The target is the bacterial hypervirulence associated protein TUDOR domain-containing protein.

Target sequence: MKDFSTNTEVRWNWGEGHATGYIREKFTDRVVRDIDGTEVVRDADEENPAYLVEQDDGQEVLKSASELEKAET

Starting antibody Fv, numbered sequentially along each chain (H: heavy, L: light; target residues unprefixed): VH: EVQLVESGGGLVQPGGSLRLSCAASGFTSDYPKVHWVRQAPGKGLEWVAAINRRRGIAYYADSVKGRFTISADTSKNTAYLQMNSLRAEDTAVYYCSRWESVIKDRVWGQGTLVTVSS VL: DIQMTQSPSSLSASVGDRVTITCRASQDIEFFLAWYQQKPGKAPKLLIYSATSLQSGVPSRFSGSRSGTDFTLTISSLQPEDFATYYCQQNGNLPYTFGQGTKVEIK

In silico complex, binder last:
Amino acid sequence: MKDFSTNTEVRWNWGEGHATGYIREKFTDRVVRDIDGTEVVRDADEENPAYLVEQDDGQEVLKSASELEKAET
Amino acid sequence: EVQLVESGGGLVQPGGSLRLSCAASGFTSDYPKVHWVRQAPGKGLEWVAAINRRRGIAYYADSVKGRFTISADTSKNTAYLQMNSLRAEDTAVYYCSRWESVIKDRVWGQGTLVTVSS
Amino acid sequence: DIQMTQSPSSLSASVGDRVTITCRASQDIEFFLAWYQQKPGKAPKLLIYSATSLQSGVPSRFSGSRSGTDFTLTISSLQPEDFATYYCQQNGNLPYTFGQGTKVEIK
């Protein structure tokens, strides 16, 4: 079970590589967020929570814990 | 009624400057991004710039980086596009746009024309 | 930057025809795709958001679909008021790039 604290840098698959950002908020129930005109849904629970993640450019994304890894240095 | 109104367009010489305004009214939600999109006469839509008003972070298309500056004044519900070192290829109708999450719509102004010509 | 390749550049069709316009993204953009209609002298009007969601007040003859990085706008039965130029736009990553547009002309 993956669990990330606020402000932890995480990464996920994007295109042929990865994107990164920082954990801002955790959800343990179904969550819907409107990301600049796109409705994103995650069916979160205690075993696979969802996170609001903010990239360096201020873009917000909504990702399940299963989609995320802690960013490696 | 949710509305965006652009102003500040006009005729300017190459190398000149112009400041566009995008005044917002009637928004129920406060989604932080405001976008500028332009359209040259007879051409397609081109994204130009955005600002995340909550973070104060701005983003620019490569074609305008270093010449254009987007900013916002939250107290006036207005975003600005400062355009410097203008070129003929900057001639376009400039639209601002913003997402309104309550009505689930992207609101656009009617645009303001910028003409860069000798 | 994410390239949006839109086709065709233009088409002519008769009232009642089924019209299909496609956009291909240069990378996976999930459902971060919008379709706009623009008539001469007017600002773009949102038709489809989240790749498949019909905007309120848009006729049900418009629909959007996604297969991987291929996105489709379909007009099931073309009407005279559908004469316009159509654009896709990705909004998954800045800059939010547009397709080059498809001009739809009614025969």
């Amino acid at each position: 079970m993956k669990d990330f604290s606020t402000n932890t840098e995480v990464r996920w698959n994007w295109g042929e590589g990865h994107a990164t950002g920082y954990i801002r908020e955790k959800f343990t129930d179904r969550v819907v967020r409107d990301i600049d005109g796109t409705e994103v849904v995650r069916d979160a629970d205690e075993e696979n929570p969802a996170y609001l993640v903010e990239q360096d450019d201020g873009q917000e994304v909504l990702k399940s814990a299963s989609e995320l890894e802690k960013a490696e240095t | 009624e949710v509305q965006l109104v652009e102003s500040g367009g006009g005729l300017v010489q190459p190398g000149g400057s112009l400041r566009l305004s995008c005044a917002a009214s009637g928004f129920t939600s406060d989604y932080p991004k405001v976008h500028w999109v332009r359209q040259a006469p007879g051409k397609g839509l081109e994204w130009v710039a955005a600002i995340n008003r909550r973070r104060g972070i701005a983003y620019y298309a490569d074609s305008v980086k270093g010449r254009f500056t987007i900013s916002a004044d939250t107290s006036k519900n207005t975003a600005y596009l400062q355009m410097n070192s203008l070129r003929a290829e900057d001639t376009a109708v400039y639209y601002c746009s913003r997402w309104e999450s309550v009505i689930k719509d992207r609101v656009w102004g009617q645009g303001t024309l910028v003409t860069v010509s000798s | 930057d994410i390239q949006m390749t839109q086709s065709p550049s233009s088409l002519s069709a008769s009232v009642g025809d089924r019209v299909t316009i496609t956009c291909r993204a240069s990378q996976d953009i999930e459902f971060f795709l919008a379709w706009y209609q623009q008539k001469p002298g007017k600002a773009p009007k949102l038709l489809i958001y989240s790749a498949t969601s019909l905007q309120s007040g848009v006729p049900s003859r418009f629909s959007g679909s996604r297969s991987g990085t291929d996105f489709t706008l379909t007009i099931s039965s073309l009407q005279p008021e559908d004469f316009a130029t159509y654009y896709c736009q990705q909004n998954g990553n800045l800059p939010y790039t547009f397709g080059q547009g498809t001009k739809v002309e009614i025969k």

All structures and binding outcomes here come from a structure prediction model, and none from an assay.

The first step is L:S50->T / L:L94->R. L:S50 rests against T38 and hydrogen-bonds to the E39 backbone, while L:L94 has no stable contact. The variant comes out far behind the starting design in the prediction. The model cannot place it reliably, and neither substitution can be singled out. The starting design remains the incumbent.

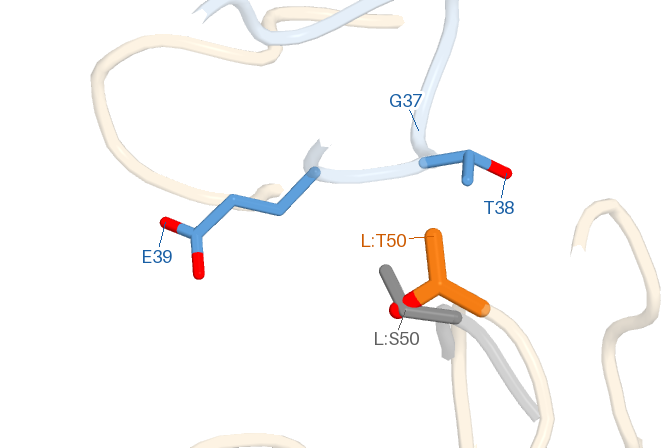
L:S50->T near G37, T38 and E39, overlaid on the incumbent's pose, with the old side chain gray, the new one orange and target residues blue. Here and below, any dashes link polar atoms that lie close in one sampled model; the description keeps to bonds found in a majority of the models.

In H:Y59->L / L:F31->Y, the heavy-chain tyrosine lies against D57 and hydrogen-bonds to its backbone, and the phenylalanine only grazes T38. The pair is predicted to diminish binding sharply and is dropped. No dependable pose emerges. Leucine cannot supply a side-chain hydrogen bond, but the added hydroxyl at L:31 may also matter.

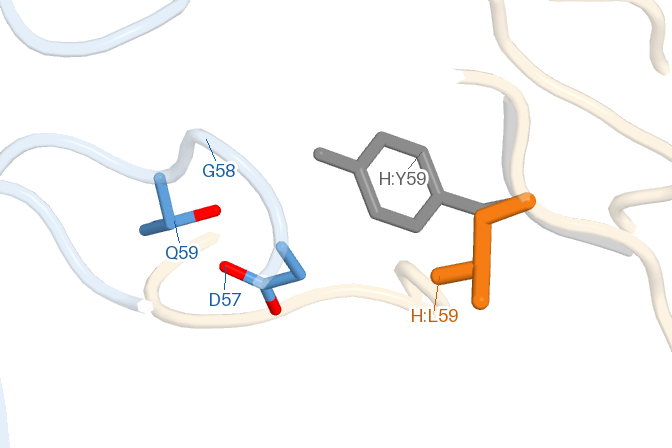
H:Y59->L beside D57, G58 and Q59, overlaid on the incumbent's pose.

H:K104->R / L:S50->R replaces a lysine salt-bridged to E39 and the serine bonded to that residue's backbone. By the score it is far inferior, and its placement is uncertain. Although arginine complements an acidic surface in charge, the pair may be too bulky around E39.

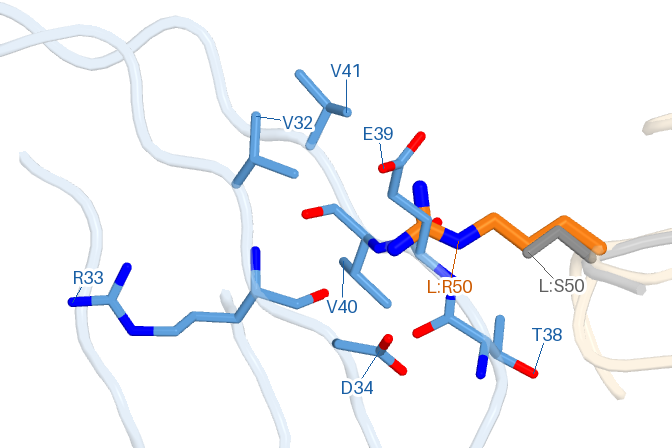
L:S50->R near T38, E39, V40 and neighboring residues, overlaid on the incumbent's pose.

Next, H:I57->N alters a CDR-H2 residue that packs against D57. This variant is predicted to bind much worse, and the model settles on no pose. Because the substitution stands alone, it suggests that isoleucine's nonpolar packing matters, even beside a charged residue.

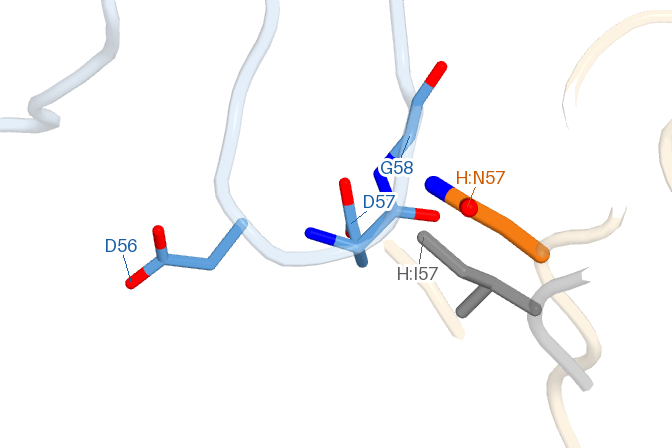
H:I57->N beside D56, D57 and G58, overlaid on the incumbent's pose.

H:Y31->N exchanges a CDR-H1 tyrosine that leans on D36 and hydrogen-bonds to its backbone. The substitution is predicted to boost binding greatly and gives a new incumbent. H:N31 hydrogen-bonds to the D36 side chain instead. A compact amide probably suits this closely surrounded carboxylate better than a large ring does.

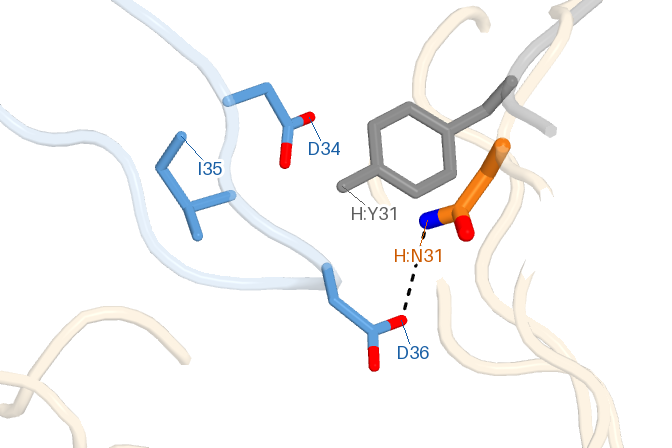
H:Y31->N with D34, I35 and D36.

The next step is H:Y59->N / L:F31->L. In the incumbent, H:Y59 packs against D57 and L:F31 brushes T38. The pair comes out ahead in the prediction and is carried forward. H:N59 hydrogen-bonds to the D57 backbone, while L:L31 remains marginal. Elsewhere, H:R55 settles against E54 and the L:G92 backbone bonds to Q59. The amide may help where leucine could not, but the credit cannot be divided.

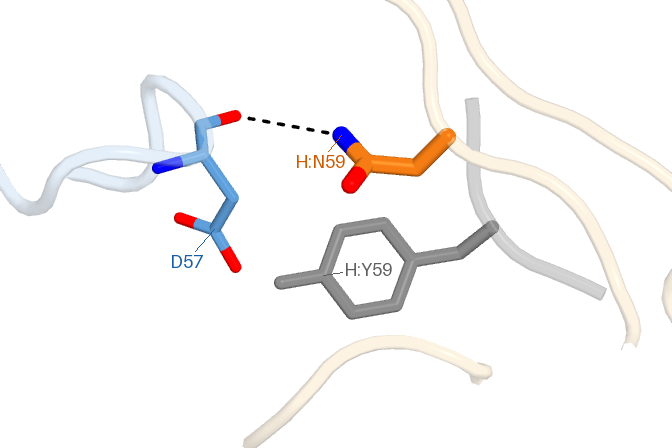
H:Y59->N beside D57.

H:K33->Y / H:N59->Y replaces a lysine lying against D36 and the asparagine bonded to the D57 backbone. The result is far inferior by the score and is discarded. The binder shifts, with H:Y33 bonding to T20 and packing against D56, and H:Y59 making no lasting contact. The H:N52 bond to the G58 backbone and the H:R54 salt bridge to E60 disappear, suggesting that the original pose cannot accommodate both rings.

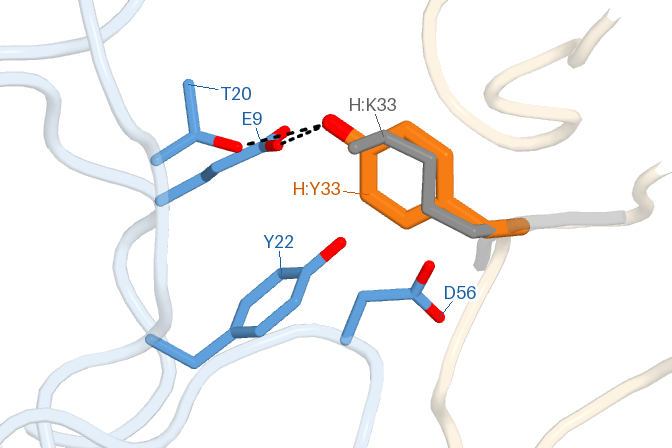
H:K33->Y with E9, T20, Y22 and D56, the old binder overlaid on the new pose.

H:K33->Y is then made alone, again replacing the lysine against D36. The prediction is essentially level, so the incumbent stays. H:Y33 packs against D36 and Q59 and bonds to the Q59 backbone. L:L94 also reaches Q59, while L:E30 lies near the like-charged E67, perhaps offsetting these gains. The preceding loss therefore points to tyrosine at H:59, at least in combination with H:Y33.

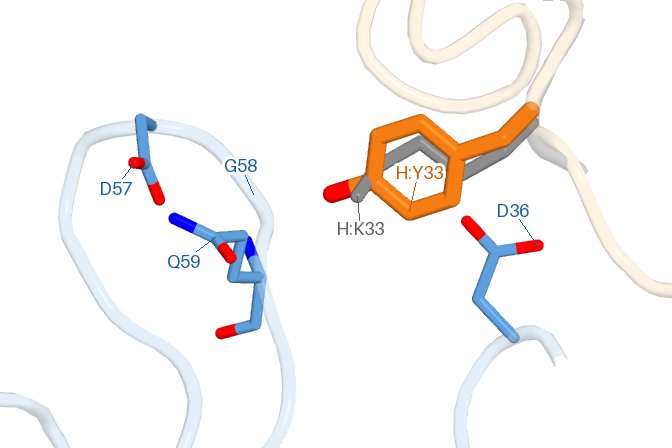
H:K33->Y with D36, D57, G58 and Q59.

H:R54->Y / L:Y96->H changes an arginine salt-bridged to E60 and a tyrosine that packs against and hydrogen-bonds to D36. The variant is predicted to bind worse and is not kept. H:Y54 has no stable partner, and L:H96 scarcely reaches D36. H:K33 gains a bond to Q59, but H:N31 and H:N52 lose theirs to D36 and G58. Either substitution could be loosening the interface.

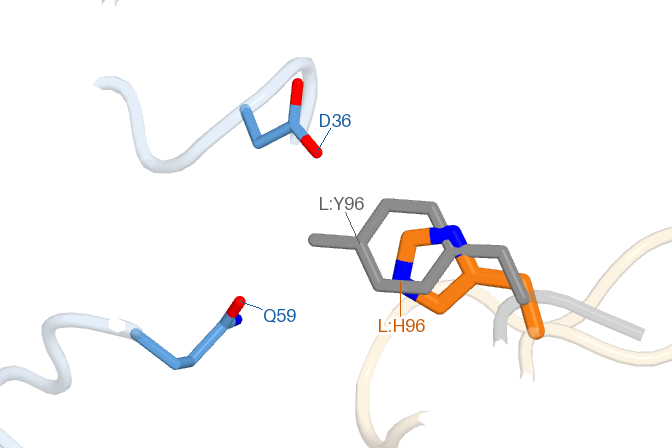
L:Y96->H with D36 and Q59.

L:Y96->I removes the same D36-bonded tyrosine on its own. Predicted binding is about unchanged, and the incumbent stands. L:I96 makes no persistent contact, and the bonds from H:N31 to D36 and L:G92 to Q59 lapse. New contacts from H:K33 and L:L94 to Q59 may compensate. The tyrosine thus appears dispensable, which hints that the lost E60 salt bridge mattered in the previous step, though histidine is not tested alone.

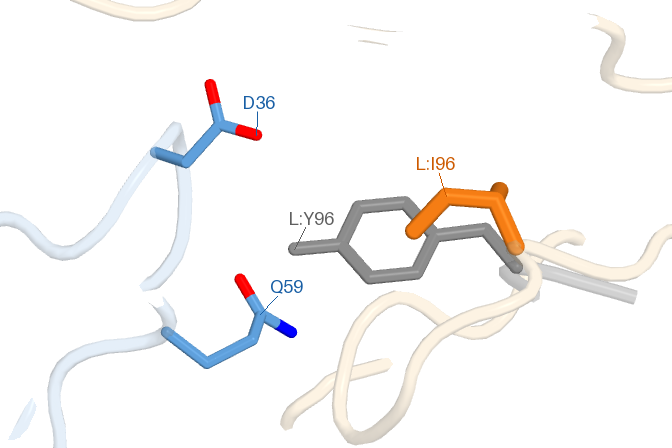
L:Y96->I with D36 and Q59.

In CDR-L1, L:L31->P / L:F32->L replaces a leucine at the edge of T38 and a phenylalanine covering I35, T38 and V40. The variant falls far behind in the prediction, with no reliable pose. Leucine may cover this largely nonpolar patch poorly, or proline may distort the loop.

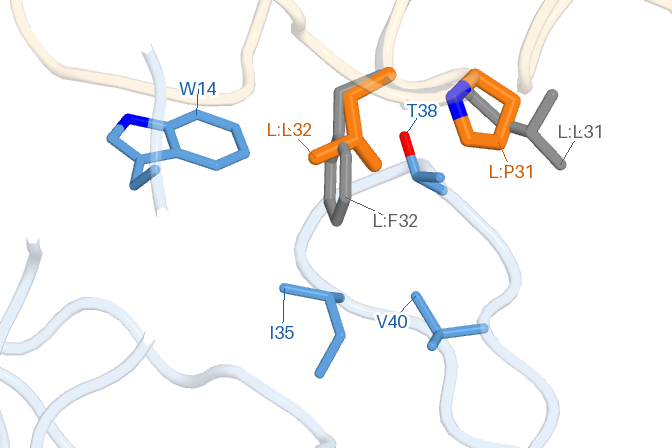
L:L31->P / L:F32->L near W14, I35, T38 and V40, overlaid on the incumbent's pose.

L:L31->M / L:Y49->L pairs the same peripheral leucine with a framework tyrosine that rests on E39. Predicted binding diminishes greatly, and the complex cannot be modelled with confidence. Loss of the ring against E39 is a plausible cause, although methionine's effect is not separated.

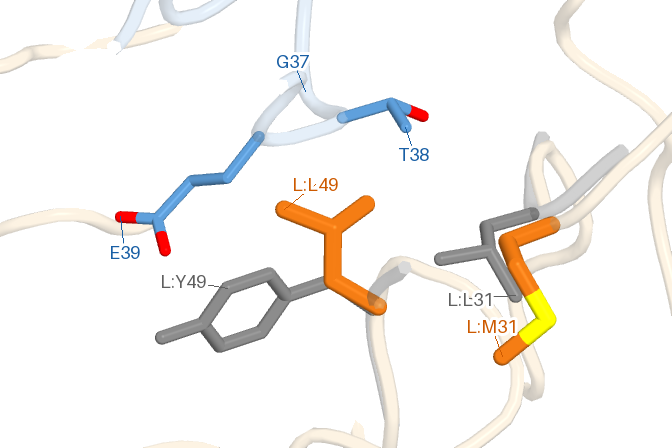
L:L31->M / L:Y49->L near G37, T38 and E39, overlaid on the incumbent's pose.

H:R55->D / L:E30->D alters charged residues on both chains. H:R55 packs against and salt-bridges to E54 while lying near R24, and L:E30 touches W14 and pairs with K63. The variant is much inferior by the score and has no trustworthy pose. Aspartate at H:55 would likely repel E54, and the shorter acid at L:30 may not reach K63.

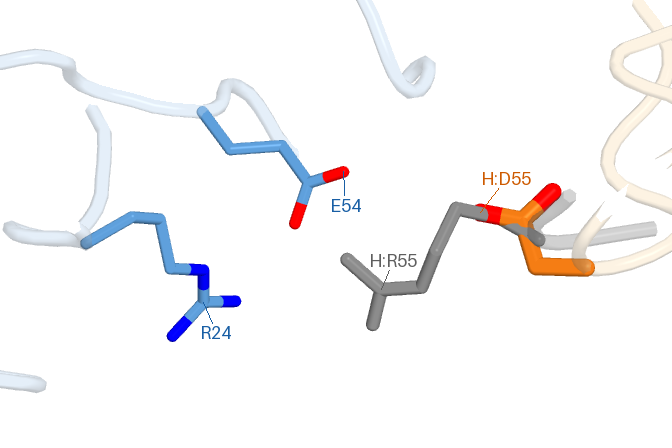
H:R55->D beside R24 and E54, overlaid on the incumbent's pose.

In H:R106->K / L:L31->Y, the CDR-H3 arginine engages both the carboxylate and the backbone of D36, and the leucine skims T38. The pair comes out behind in the prediction and is set aside. H:K106 only grazes D36, and L:Y31 is still peripheral. The H:R54 salt bridge to E60 and the L:Y96 bond to D36 are also lost. Lysine probably cannot reproduce the guanidinium's bonding, though tyrosine at L:31 appears in an earlier losing pair too.

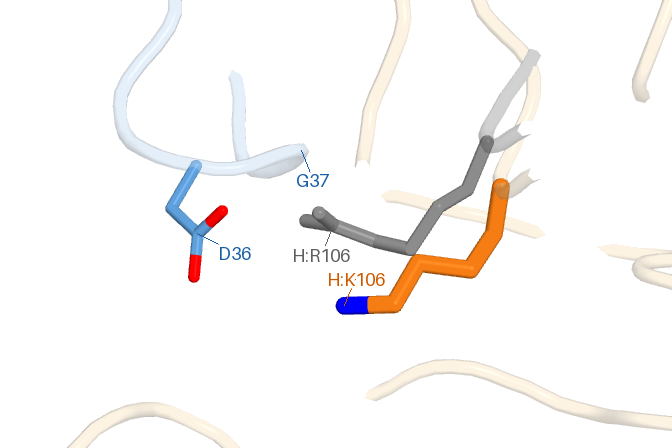
H:R106->K with D36 and G37.

H:K33->Y / L:G92->A changes the lysine against D36 and a CDR-L3 glycine whose backbone bonds to Q59. The pair is predicted to bind better and becomes the incumbent. H:Y33 packs against D36 and bonds to the backbones of G58 and Q59, while L:A92 meets W14. H:N31 now packs against D36 too, and L:L94 contacts Q59 through packing and a backbone bond. Since H:K33->Y alone is neutral, alanine appears to make the difference in this background, perhaps by adding nonpolar contact or steadying the loop.

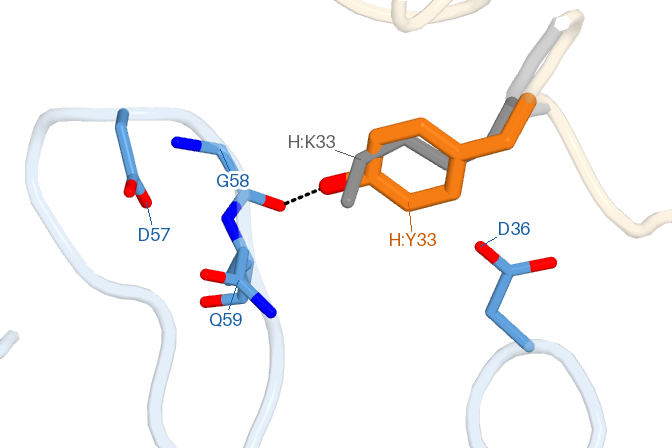
H:K33->Y with D36, D57, G58 and Q59.

L:E30->G / L:N93->G removes the glutamate paired with K63 and an asparagine that packs against and hydrogen-bonds to W14. The variant is inferior by the score and is not retained. L:G30 has no stable contact and L:G93 merely brushes Q59, although L:I2 now touches W14. Lost side-chain contacts and more flexible loops could both contribute.

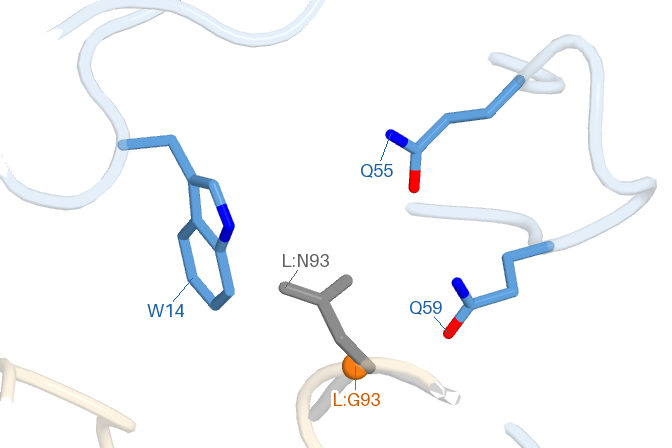
L:N93->G with W14, Q55 and Q59.

The best design overall carries H:Y31->N / H:K33->Y / H:Y59->N / L:F31->L / L:G92->A. It is predicted to bind far better than the starting design, with a confidently modelled interface.

Final sequence: VH: EVQLVESGGGLVQPGGSLRLSCAASGFTSDNPYVHWVRQAPGKGLEWVAAINRRRGIANYADSVKGRFTISADTSKNTAYLQMNSLRAEDTAVYYCSRWESVIKDRVWGQGTLVTVSS VL: DIQMTQSPSSLSASVGDRVTITCRASQDIELFLAWYQQKPGKAPKLLIYSATSLQSGVPSRFSGSRSGTDFTLTISSLQPEDFATYYCQQNANLPYTFGQGTKVEIK

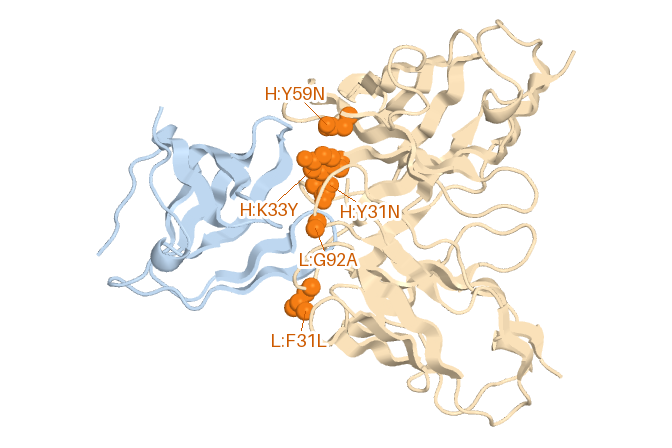
The final complex, with the target pale blue, the binder pale orange and side chains that differ from the start as orange spheres.

The predictions favor a binder that surrounds D36 with hydrogen-bond donors. A small amide at H:31 gives the clearest gain, alongside H:H35, H:R106 and L:N91, with H:W99 covering D34, D36 and G37. L:Y96 also bonds to D36 but can give way to isoleucine. Along D57 to Q59, the favored combination is nonpolar H:I57, polar H:N52 and H:Y33, and asparagine at H:59, although that asparagine's D57 bond is not seen in the final model.

Around this center, the preferred designs keep complementary charges: H:R54 to E60, H:R55 to E54, H:K104 to E39 and L:E30 to K63. They also keep aromatic L:F32 over I35, T38 and V40, L:Y49 and a small L:S50 by E39, and L:A92 and L:N93 against W14. The predictions disfavor asparagine at H:57 and tyrosines at H:33 and H:59 together. On the weaker evidence of paired substitutions, they also disfavor enlarging L:50, replacing the rings at L:32 or L:49, and disturbing the salt bridges, even with a residue of the same charge.